# Designing a minibinder against a regulator of ribonuclease activity B domain

The target comes from a protein of unclassified Chloroflexota that contains a regulator of ribonuclease activity B domain. The site is a sheet face and its exposed edge strand, with neighbouring loops and helix.

Target sequence: MRSARTRTTSHFLYVPDRVAAERAGKALARAGFRSEAGPASDGDDWLVIATHDEVAERDREVATQEAMREIAIAVGGTYNGYAVRDTGVD

Starting binder, 89 residues: SQVRFEVRLLPDGDFELVRVAPEGRETGDRYRVRVRGDTLEIPEVEDPDERELVRAAAEYAFELFKRGDSELELVLPSAEEYRRYRRAR

Co-folded model of the target and the binder:
Amino acid sequence: MRSARTRTTSHFLYVPDRVAAERAGKALARAGFRSEAGPASDGDDWLVIATHDEVAERDREVATQEAMREIAIAVGGTYNGYAVRDTGVD
Amino acid sequence: SQVRFEVRLLPDGDFELVRVAPEGRETGDRYRVRVRGDTLEIPEVEDPDERELVRAAAEYAFELFKRGDSELELVLPSAEEYRRYRRAR
Repeated sequence: MRSARTRTTSHFLYVPDRVAAERAGKALARAGFRSEAGPASDGDDWLVIATHDEVAERDREVATQEAMREIAIAVGGTYNGYAVRDTGVD
Repeated sequence: SQVRFEVRLLPDGDFELVRVAPEGRETGDRYRVRVRGDTLEIPEVEDPDERELVRAAAEYAFELFKRGDSELELVLPSAEEYRRYRRAR
């Protein structure tokens, strides 16, 4: 019996090139996130998607957004928000 | 000050973005995004700030739907904050 639904949150960073995307991926991994990267649909930017499964806690969400923003800035990019989905696993 | 959309994959493979008011379920504007292969057709949006947010939301939703999701909630920066990010790019 599930005690709580797993909440998957994906964060979106735009970064200027593949090298920046690779650097962002390393920083995200050190912070405990899985990440994927690919060219953004418009322009030369790259879209980096950072994913972490968690039970939703509102206070931790703000701290996470700040961490994402700091990582994005460090690689010359921007933090552009997040998506939430219930995975329903288990 | 954050902008929220609820996103639902439609049976024909298109998807719908619904602007969500912060105070509750009051639905705002709805935007149907057409999917043509790897290309998204975004409806005309007269407000340039809303247009930018809708375009970003559509891209994020498309990338996540490729992973098998069918419903999402997206939270983006305010239109003002998003505009600042765009200028820095």

The binder's fifth strand initially pairs with the target's edge at Tyr82 and Val84, while its first helix covers target Phe12 and Tyr14. All structures and binding effects here are computed, and however plausible, they remain predictions. Every swap is in the binder, and each mutant is built from and compared with the best design so far.

## Arginine 55 to lysine, tyrosine 60 to histidine, tyrosine 82 to glutamine

In the first helix, Arg55 grazes target Asp42, and Tyr60 rests against target Phe12, Tyr14 and Asn80. In the second, binder Tyr82 brushes that asparagine. Do these swaps hurt binding?

Prediction: No, they help, and all are kept. Lys55 forms a salt bridge with Asp42, His60 retains Phe12 and Asn80, and Gln82 hydrogen-bonds to Asn80. The new polar pairings may explain the gain, though no swap is isolated.

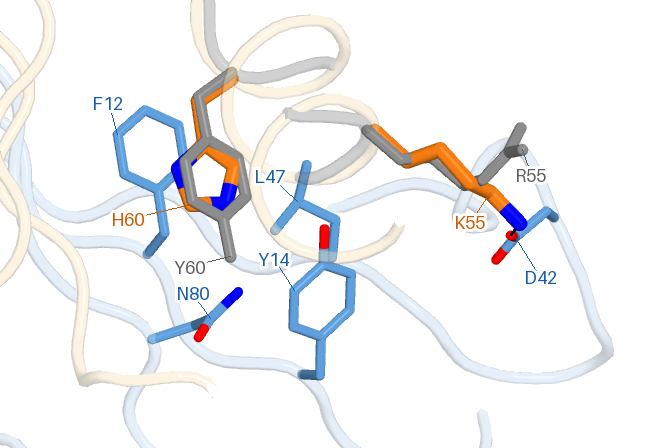
Tyrosine 60 to histidine and arginine 55 to lysine, with old side chains gray, new ones orange, and target Phe12, Tyr14, Asp42, Leu47 and Asn80 blue. These views use one predicted model apiece and draw its polar contacts as dashes; some don't hold up in repeat predictions, and the text doesn't count them.

## Arginine 4 to glutamine, aspartate 69 to glutamate, leucine 72 to asparagine

Arg4, in the first strand, skims target Tyr82. Loop residue Asp69 forms a salt bridge with target Arg85, which fifth-strand Leu72 also contacts. Is this mutant worth pursuing?

Prediction: No, it binds far worse. No reliable binding arrangement emerges. Disturbing both partners of Arg85 is a possible cause.

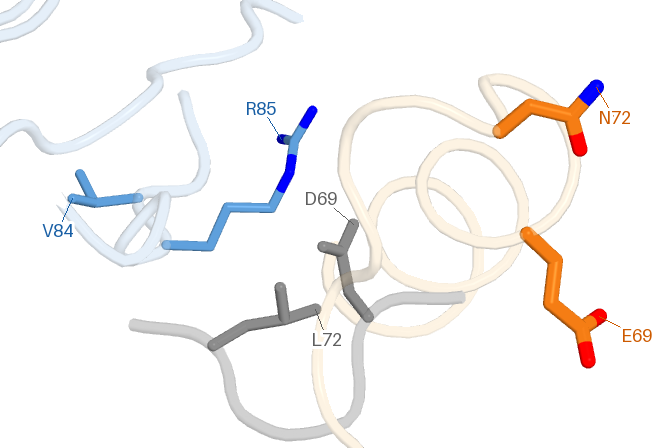
Aspartate 69 to glutamate and leucine 72 to asparagine, overlaid on the earlier pose beside target Val84 and Arg85.

## Leucine 74 to threonine, leucine 76 to alanine

On the pairing strand, Leu74 lies against target Ala83, and Leu76 lightly meets target Asn80 and Gly81. Good or bad for binding?

Prediction: Very bad. The binder shifts: Thr74 and Ala76 now make the backbone bonds to target Val84 and Tyr82, and binder Glu59 loses target Tyr14. Shrinking both leucines apparently lets the strand slip out of register.

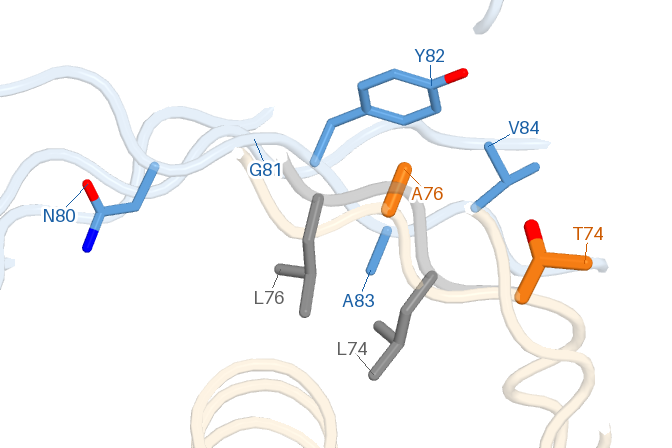
Leucine 76 to alanine and leucine 74 to threonine, along target Asn80 to Val84.

## Glutamate 73 to aspartate, valine 75 to proline

These residues make backbone hydrogen bonds to target Val84 and Tyr82, respectively. What does swapping them do to affinity?

Prediction: Lowers it sharply. The binder has no dependable placement. Proline lacks the backbone NH used in strand pairing, making it the likelier culprit, though aspartate also suits strands poorly.

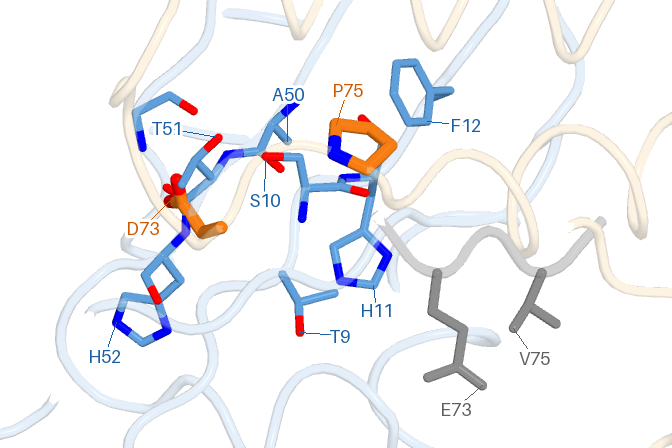
Glutamate 73 to aspartate and valine 75 to proline, overlaid on the earlier pose, with target residues including Ser10, Phe12 and Thr51.

## Glutamate 59 to leucine, leucine 76 to threonine

First-helix Glu59 hydrogen-bonds to target Tyr14 and Ser41 and touches target Leu47. Leu76 sits loosely by target Asn80 and Gly81. How would you characterise the effect?

Prediction: Unfavourable, as binding suffers. Leu59 leans on target Asp42 instead, Thr76 stays peripheral, and binder Glu63 loses target Ile49. The helix may sit less well, but either swap could be responsible.

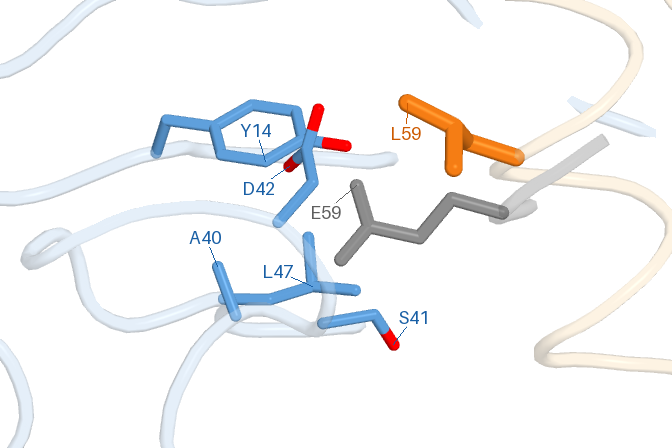
Glutamate 59 to leucine, with target Tyr14, Ala40, Ser41, Asp42 and Leu47.

## Alanine 56 to threonine, glutamate 63 to aspartate, proline 77 to valine

In the first helix, Ala56 grazes target Asn80 and Glu63 rests on target Ile49. Pro77, on the pairing strand, contacts Asn80. Do these swaps hurt binding?

Prediction: Yes, badly. Val77 adds a backbone bond to Asn80 and Thr56 still grazes it, but Asp63 only brushes target Leu47, and binder Glu59 loses target Tyr14. Aspartate may be too short to reach Ile49.

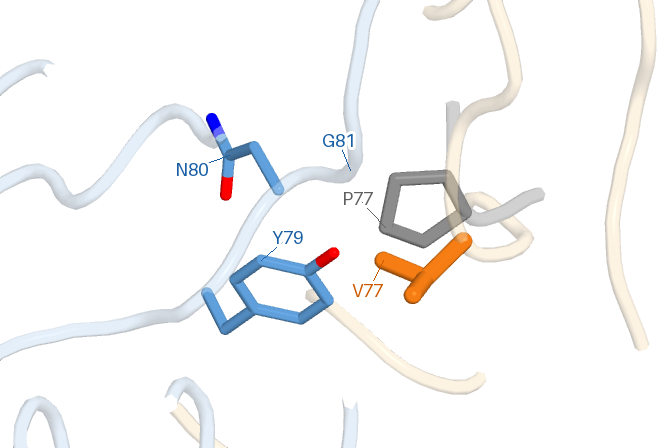
Proline 77 to valine, with target Tyr79, Asn80 and Gly81.

## Arginine 89 to lysine

Terminal Arg89 forms a salt bridge with target Asp45 and lies across target Gly76, Gly77 and Thr78. Is this mutant worth pursuing?

Prediction: Not for binding, which is about unchanged. Lys89 holds no lasting contact, while binder Glu59 picks up target Ala40. The chain end probably contributes little.

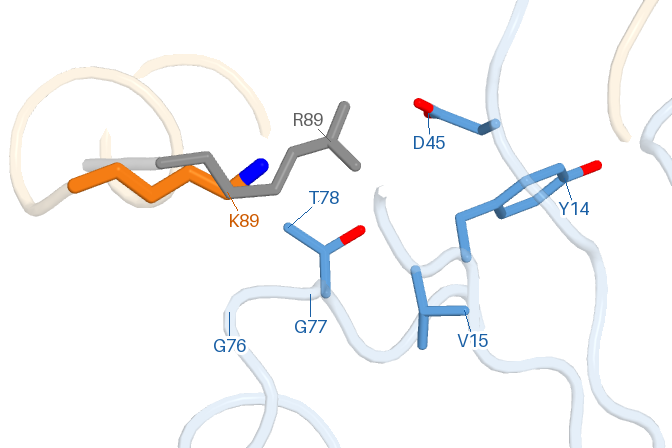
Arginine 89 to lysine, with target residues including Asp45, Gly76, Gly77 and Thr78.

## Glutamate 59 to isoleucine, tyrosine 85 to arginine

Glu59 bonds to target Tyr14 and Ser41. Second-helix Tyr85 hydrogen-bonds to target Arg69 and touches target Thr78. Good or bad for binding?

Prediction: Good, and both swaps carry forward. Ile59 only skims Tyr14 and Ser41, so the glutamate's bonds are dispensable here. Binder Arg85 bonds to the backbone of target Tyr79, despite the like charge of nearby Arg69. That bond may help, as may removing an acid near target Asp42.

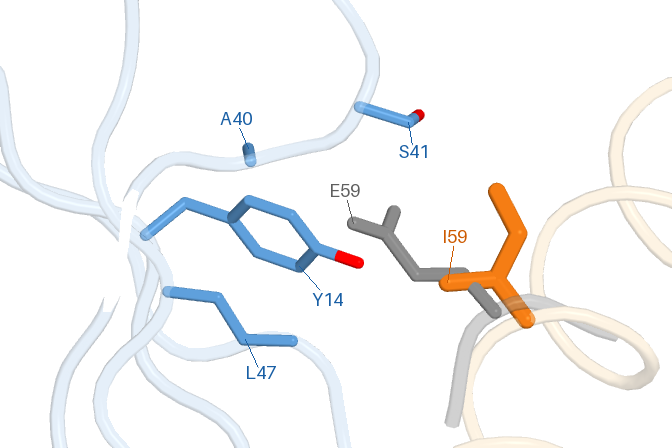
Glutamate 59 to isoleucine, with target Tyr14, Ala40, Ser41 and Leu47.

## Arginine 67 to histidine

First-helix Arg67 forms a salt bridge with target Glu36. What does the swap do to affinity?

Prediction: Leaves it about unchanged. His67 hydrogen-bonds to Glu36, suggesting that a polar partner suffices. Arginine stays.

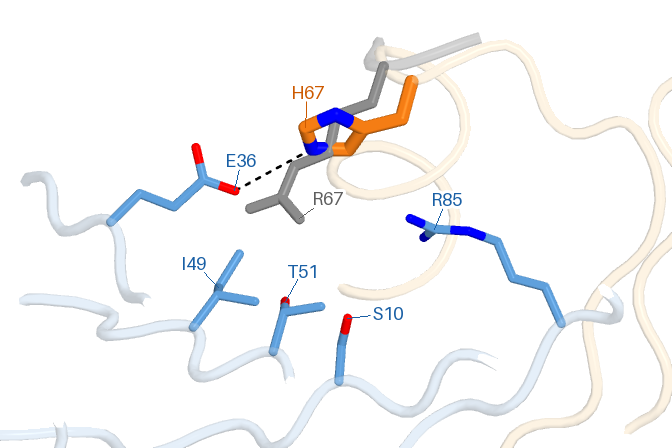
Arginine 67 to histidine, with target Ser10, Glu36, Ile49, Thr51 and Arg85.

## Leucine 74 to alanine, arginine 85 to methionine

Leu74 contacts target Ala83, and binder Arg85 bonds to target Tyr79's backbone. How would you characterise the effect?

Prediction: Neutral, with binding essentially unaltered. Ala74 makes only slight contact, while Met85 settles against target Thr78 and Tyr79. Binder His60 trades target Tyr14 for the backbone of target Asn80. Gains and losses may cancel.

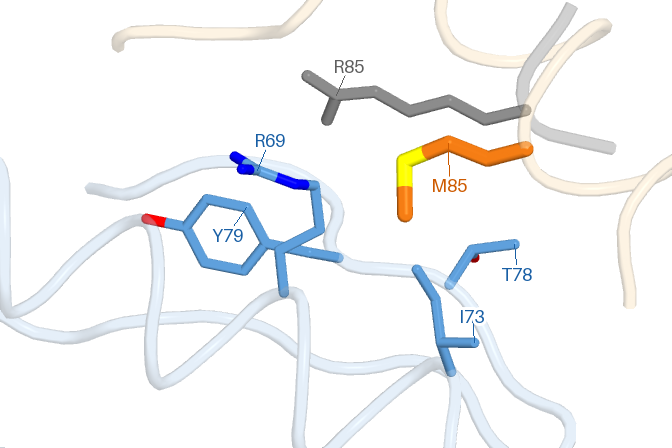
Arginine 85 to methionine, with target Arg69, Ile73, Thr78 and Tyr79.

## Valine 7 to alanine

Val7, in the first strand, has no persistent contact with the target. Does the swap hurt binding?

Prediction: No, it helps, and is kept. Ala7 has no such contact either, so the interface does not explain the gain.

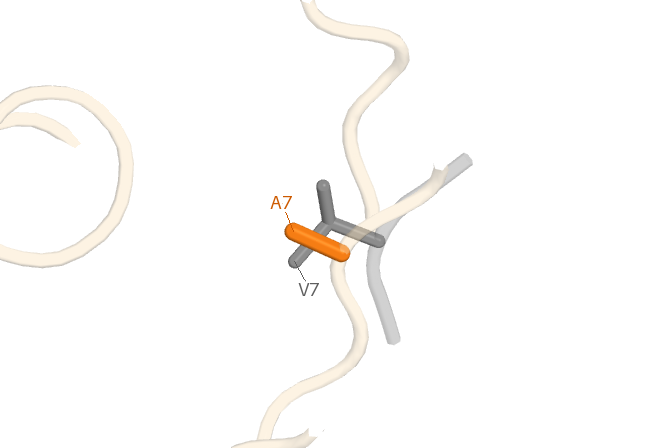
Valine 7 to alanine, with no target residue near enough to draw.

## Lysine 55 to arginine

In the best design so far, Lys55 only brushes target Asp42. Is this reversal worth pursuing?

Prediction: Not for binding, which hardly changes. Arg55 makes a salt bridge with Asp42, while binder Leu72 loses target Arg85. Either basic residue seems adequate.

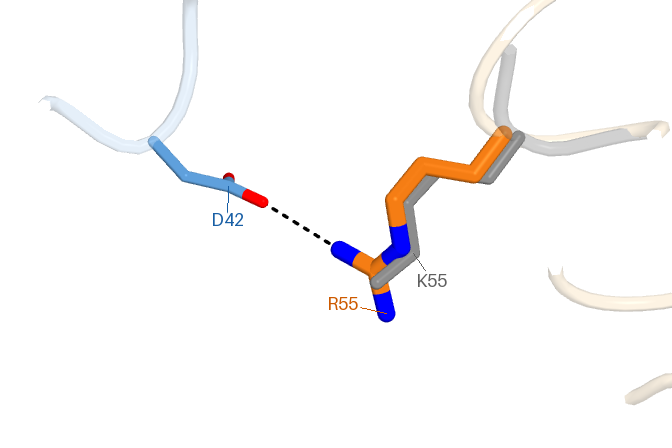
Lysine 55 to arginine, beside target Asp42.

## Valine 45 to isoleucine, leucine 53 to valine, leucine 72 to isoleucine

Loop residue Val45 and first-helix Leu53 lack stable target contacts, while Leu72 rests against target Arg85. Good or bad for binding?

Prediction: Neither. Ile45 and Val53 remain uninvolved, Ile72 skims target Ala83 to Arg85, and binder Glu63 gains target Leu47. Similar hydrophobic side chains appear interchangeable here.

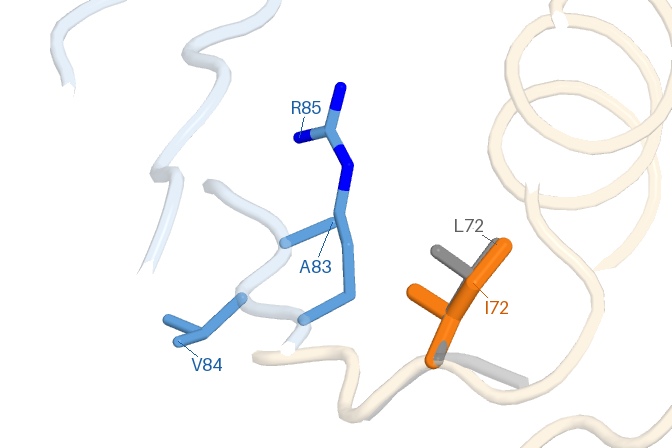
Leucine 72 to isoleucine, with target Ala83, Val84 and Arg85.

## Glutamate 73 to threonine

Glu73 pairs with target Val84 through its backbone. What does the swap do to affinity?

Prediction: Leaves it much the same. Thr73 keeps the bond, as expected of a strand-friendly residue where the main chain does the work.

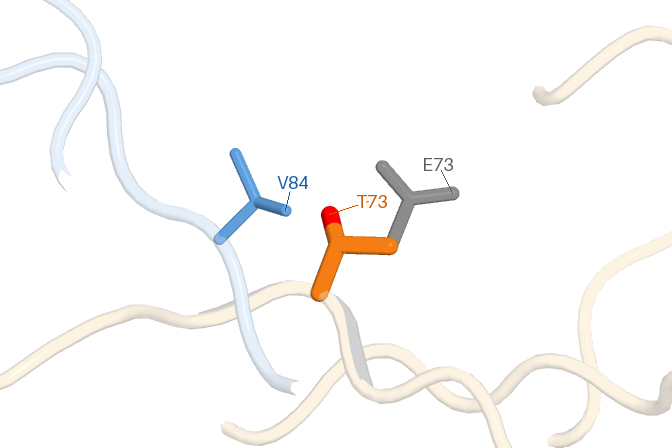
Glutamate 73 to threonine, beside target Val84.

## Leucine 74 to glutamine

Leu74 sits against target Ala83. How would you characterise the effect of the swap?

Prediction: Neutral, with binding roughly as before. Gln74 lightly touches target Tyr82 and Ala83, so a large hydrophobic group seems optional.

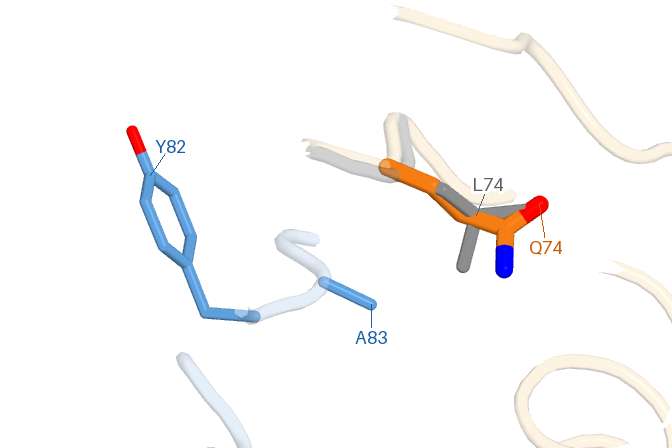
Leucine 74 to glutamine, with target Tyr82 and Ala83.

## Leucine 74 to aspartate

The same leucine again starts against target Ala83. Does this swap hurt binding?

Prediction: Yes, severely. The binder moves and Asp74 finds no stable partner. Binder Val75 loses its pairing with target Tyr82, and binder Glu63 leaves target Ile49. Since glutamine is tolerated, the likely trouble is aspartate's charge or its poor fit to strands.

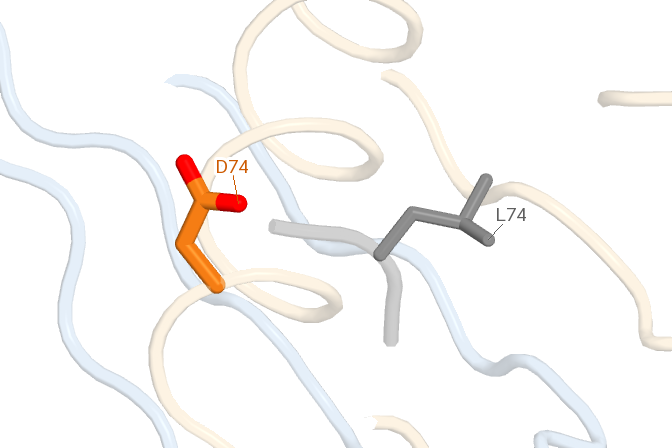
Leucine 74 to aspartate, with the old binder overlaid on the new pose and no target residue near enough to draw.

## Alanine 56 to threonine

Ala56 makes glancing contact with target Asn80. Is this mutant worth pursuing?

Prediction: Yes, it binds better, and the swap is kept. Thr56 still only grazes Asn80, and binder His60 loses it. However, binder Gln82, Arg85 and Arg89 gain contacts with target Asn80, Thr78 and Asp45, respectively, suggesting an indirect benefit. The earlier loss involving this swap probably came from its companions.

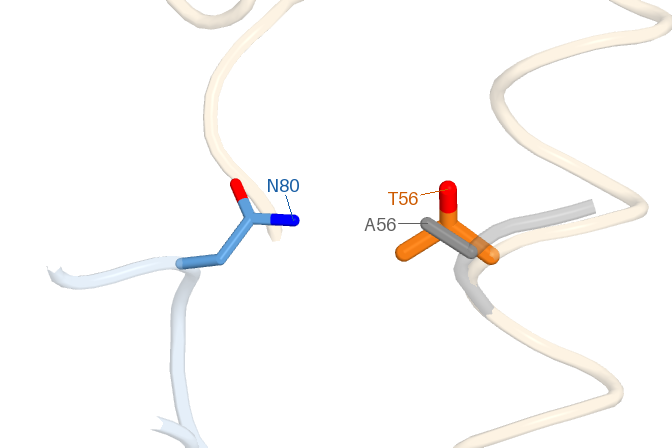
Alanine 56 to threonine, beside target Asn80.

## Glutamine 2 to threonine, histidine 60 to glutamine, glutamate 73 to threonine

First-strand Gln2 brushes target Gln65 and Tyr82. His60 contacts target Phe12 and hydrogen-bonds to target Tyr14, and Glu73 pairs with target Val84. Good or bad for binding?

Prediction: Bad. Gln60 and Thr73 preserve those contacts, but Thr2 disengages and binder Gln82 no longer nestles against target Asn80. Thr73 alone is neutral, which points to position 2 or 60.

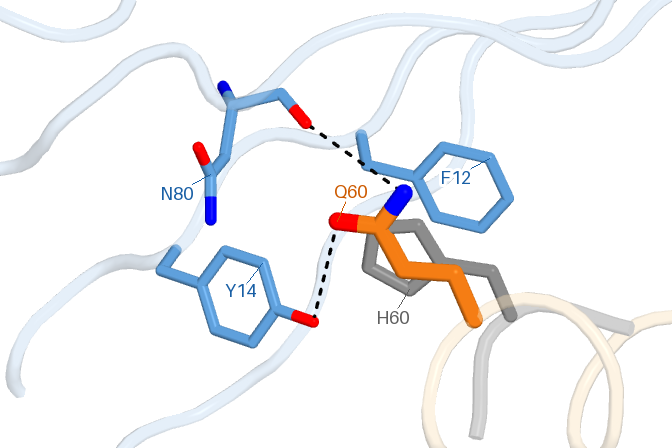
Histidine 60 to glutamine, with target Phe12, Tyr14 and Asn80.

## What the target wants

The best design overall carries Ala7, Lys55, Thr56, Ile59, His60, Gln82 and Arg85. It has a confidently modelled interface and is predicted to bind far better than the start.

Final binder: SQVRFEARLLPDGDFELVRVAPEGRETGDRYRVRVRGDTLEIPEVEDPDERELVKTAAIHAFELFKRGDSELELVLPSAEEQRRRRRAR

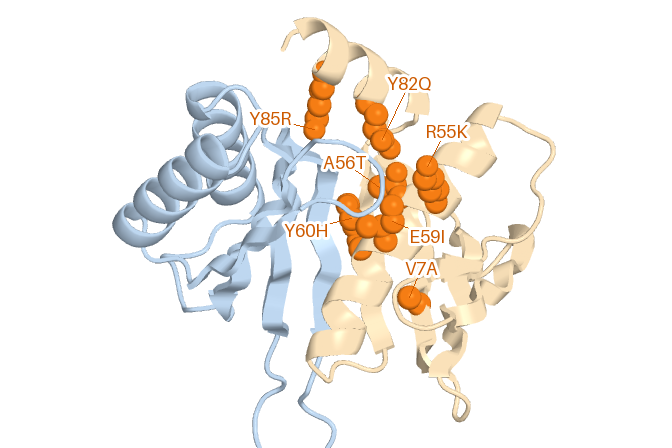
The final complex, with the target pale blue, the binder pale orange and changed side chains as orange spheres.

The predictions favour an intact strand pairing, joining binder positions 73 and 75 to target Val84 and Tyr82. Position 73 accepts glutamate or threonine, and 74 accepts leucine, glutamine and probably alanine. They disfavour aspartate at 74, aspartate 73 with proline 75, and shrinking both Leu74 and Leu76.

Across the sheet, the favoured binder places His60 and hydrophobic Leu64 against target Phe12, a long Glu63 against target Ile49, and a hydrogen-bond donor at 67 by target Glu36. Position 55 takes either lysine or arginine near target Asp42, and Asp69 with a hydrophobic residue at 72 suits target Arg85.

At the other end, the predictions favour polar Gln82 at target Asn80, and arginine or possibly methionine at 85 by target Thr78 and Tyr79. They also favour Thr56 and Ala7, although neither makes a firm contact with the target.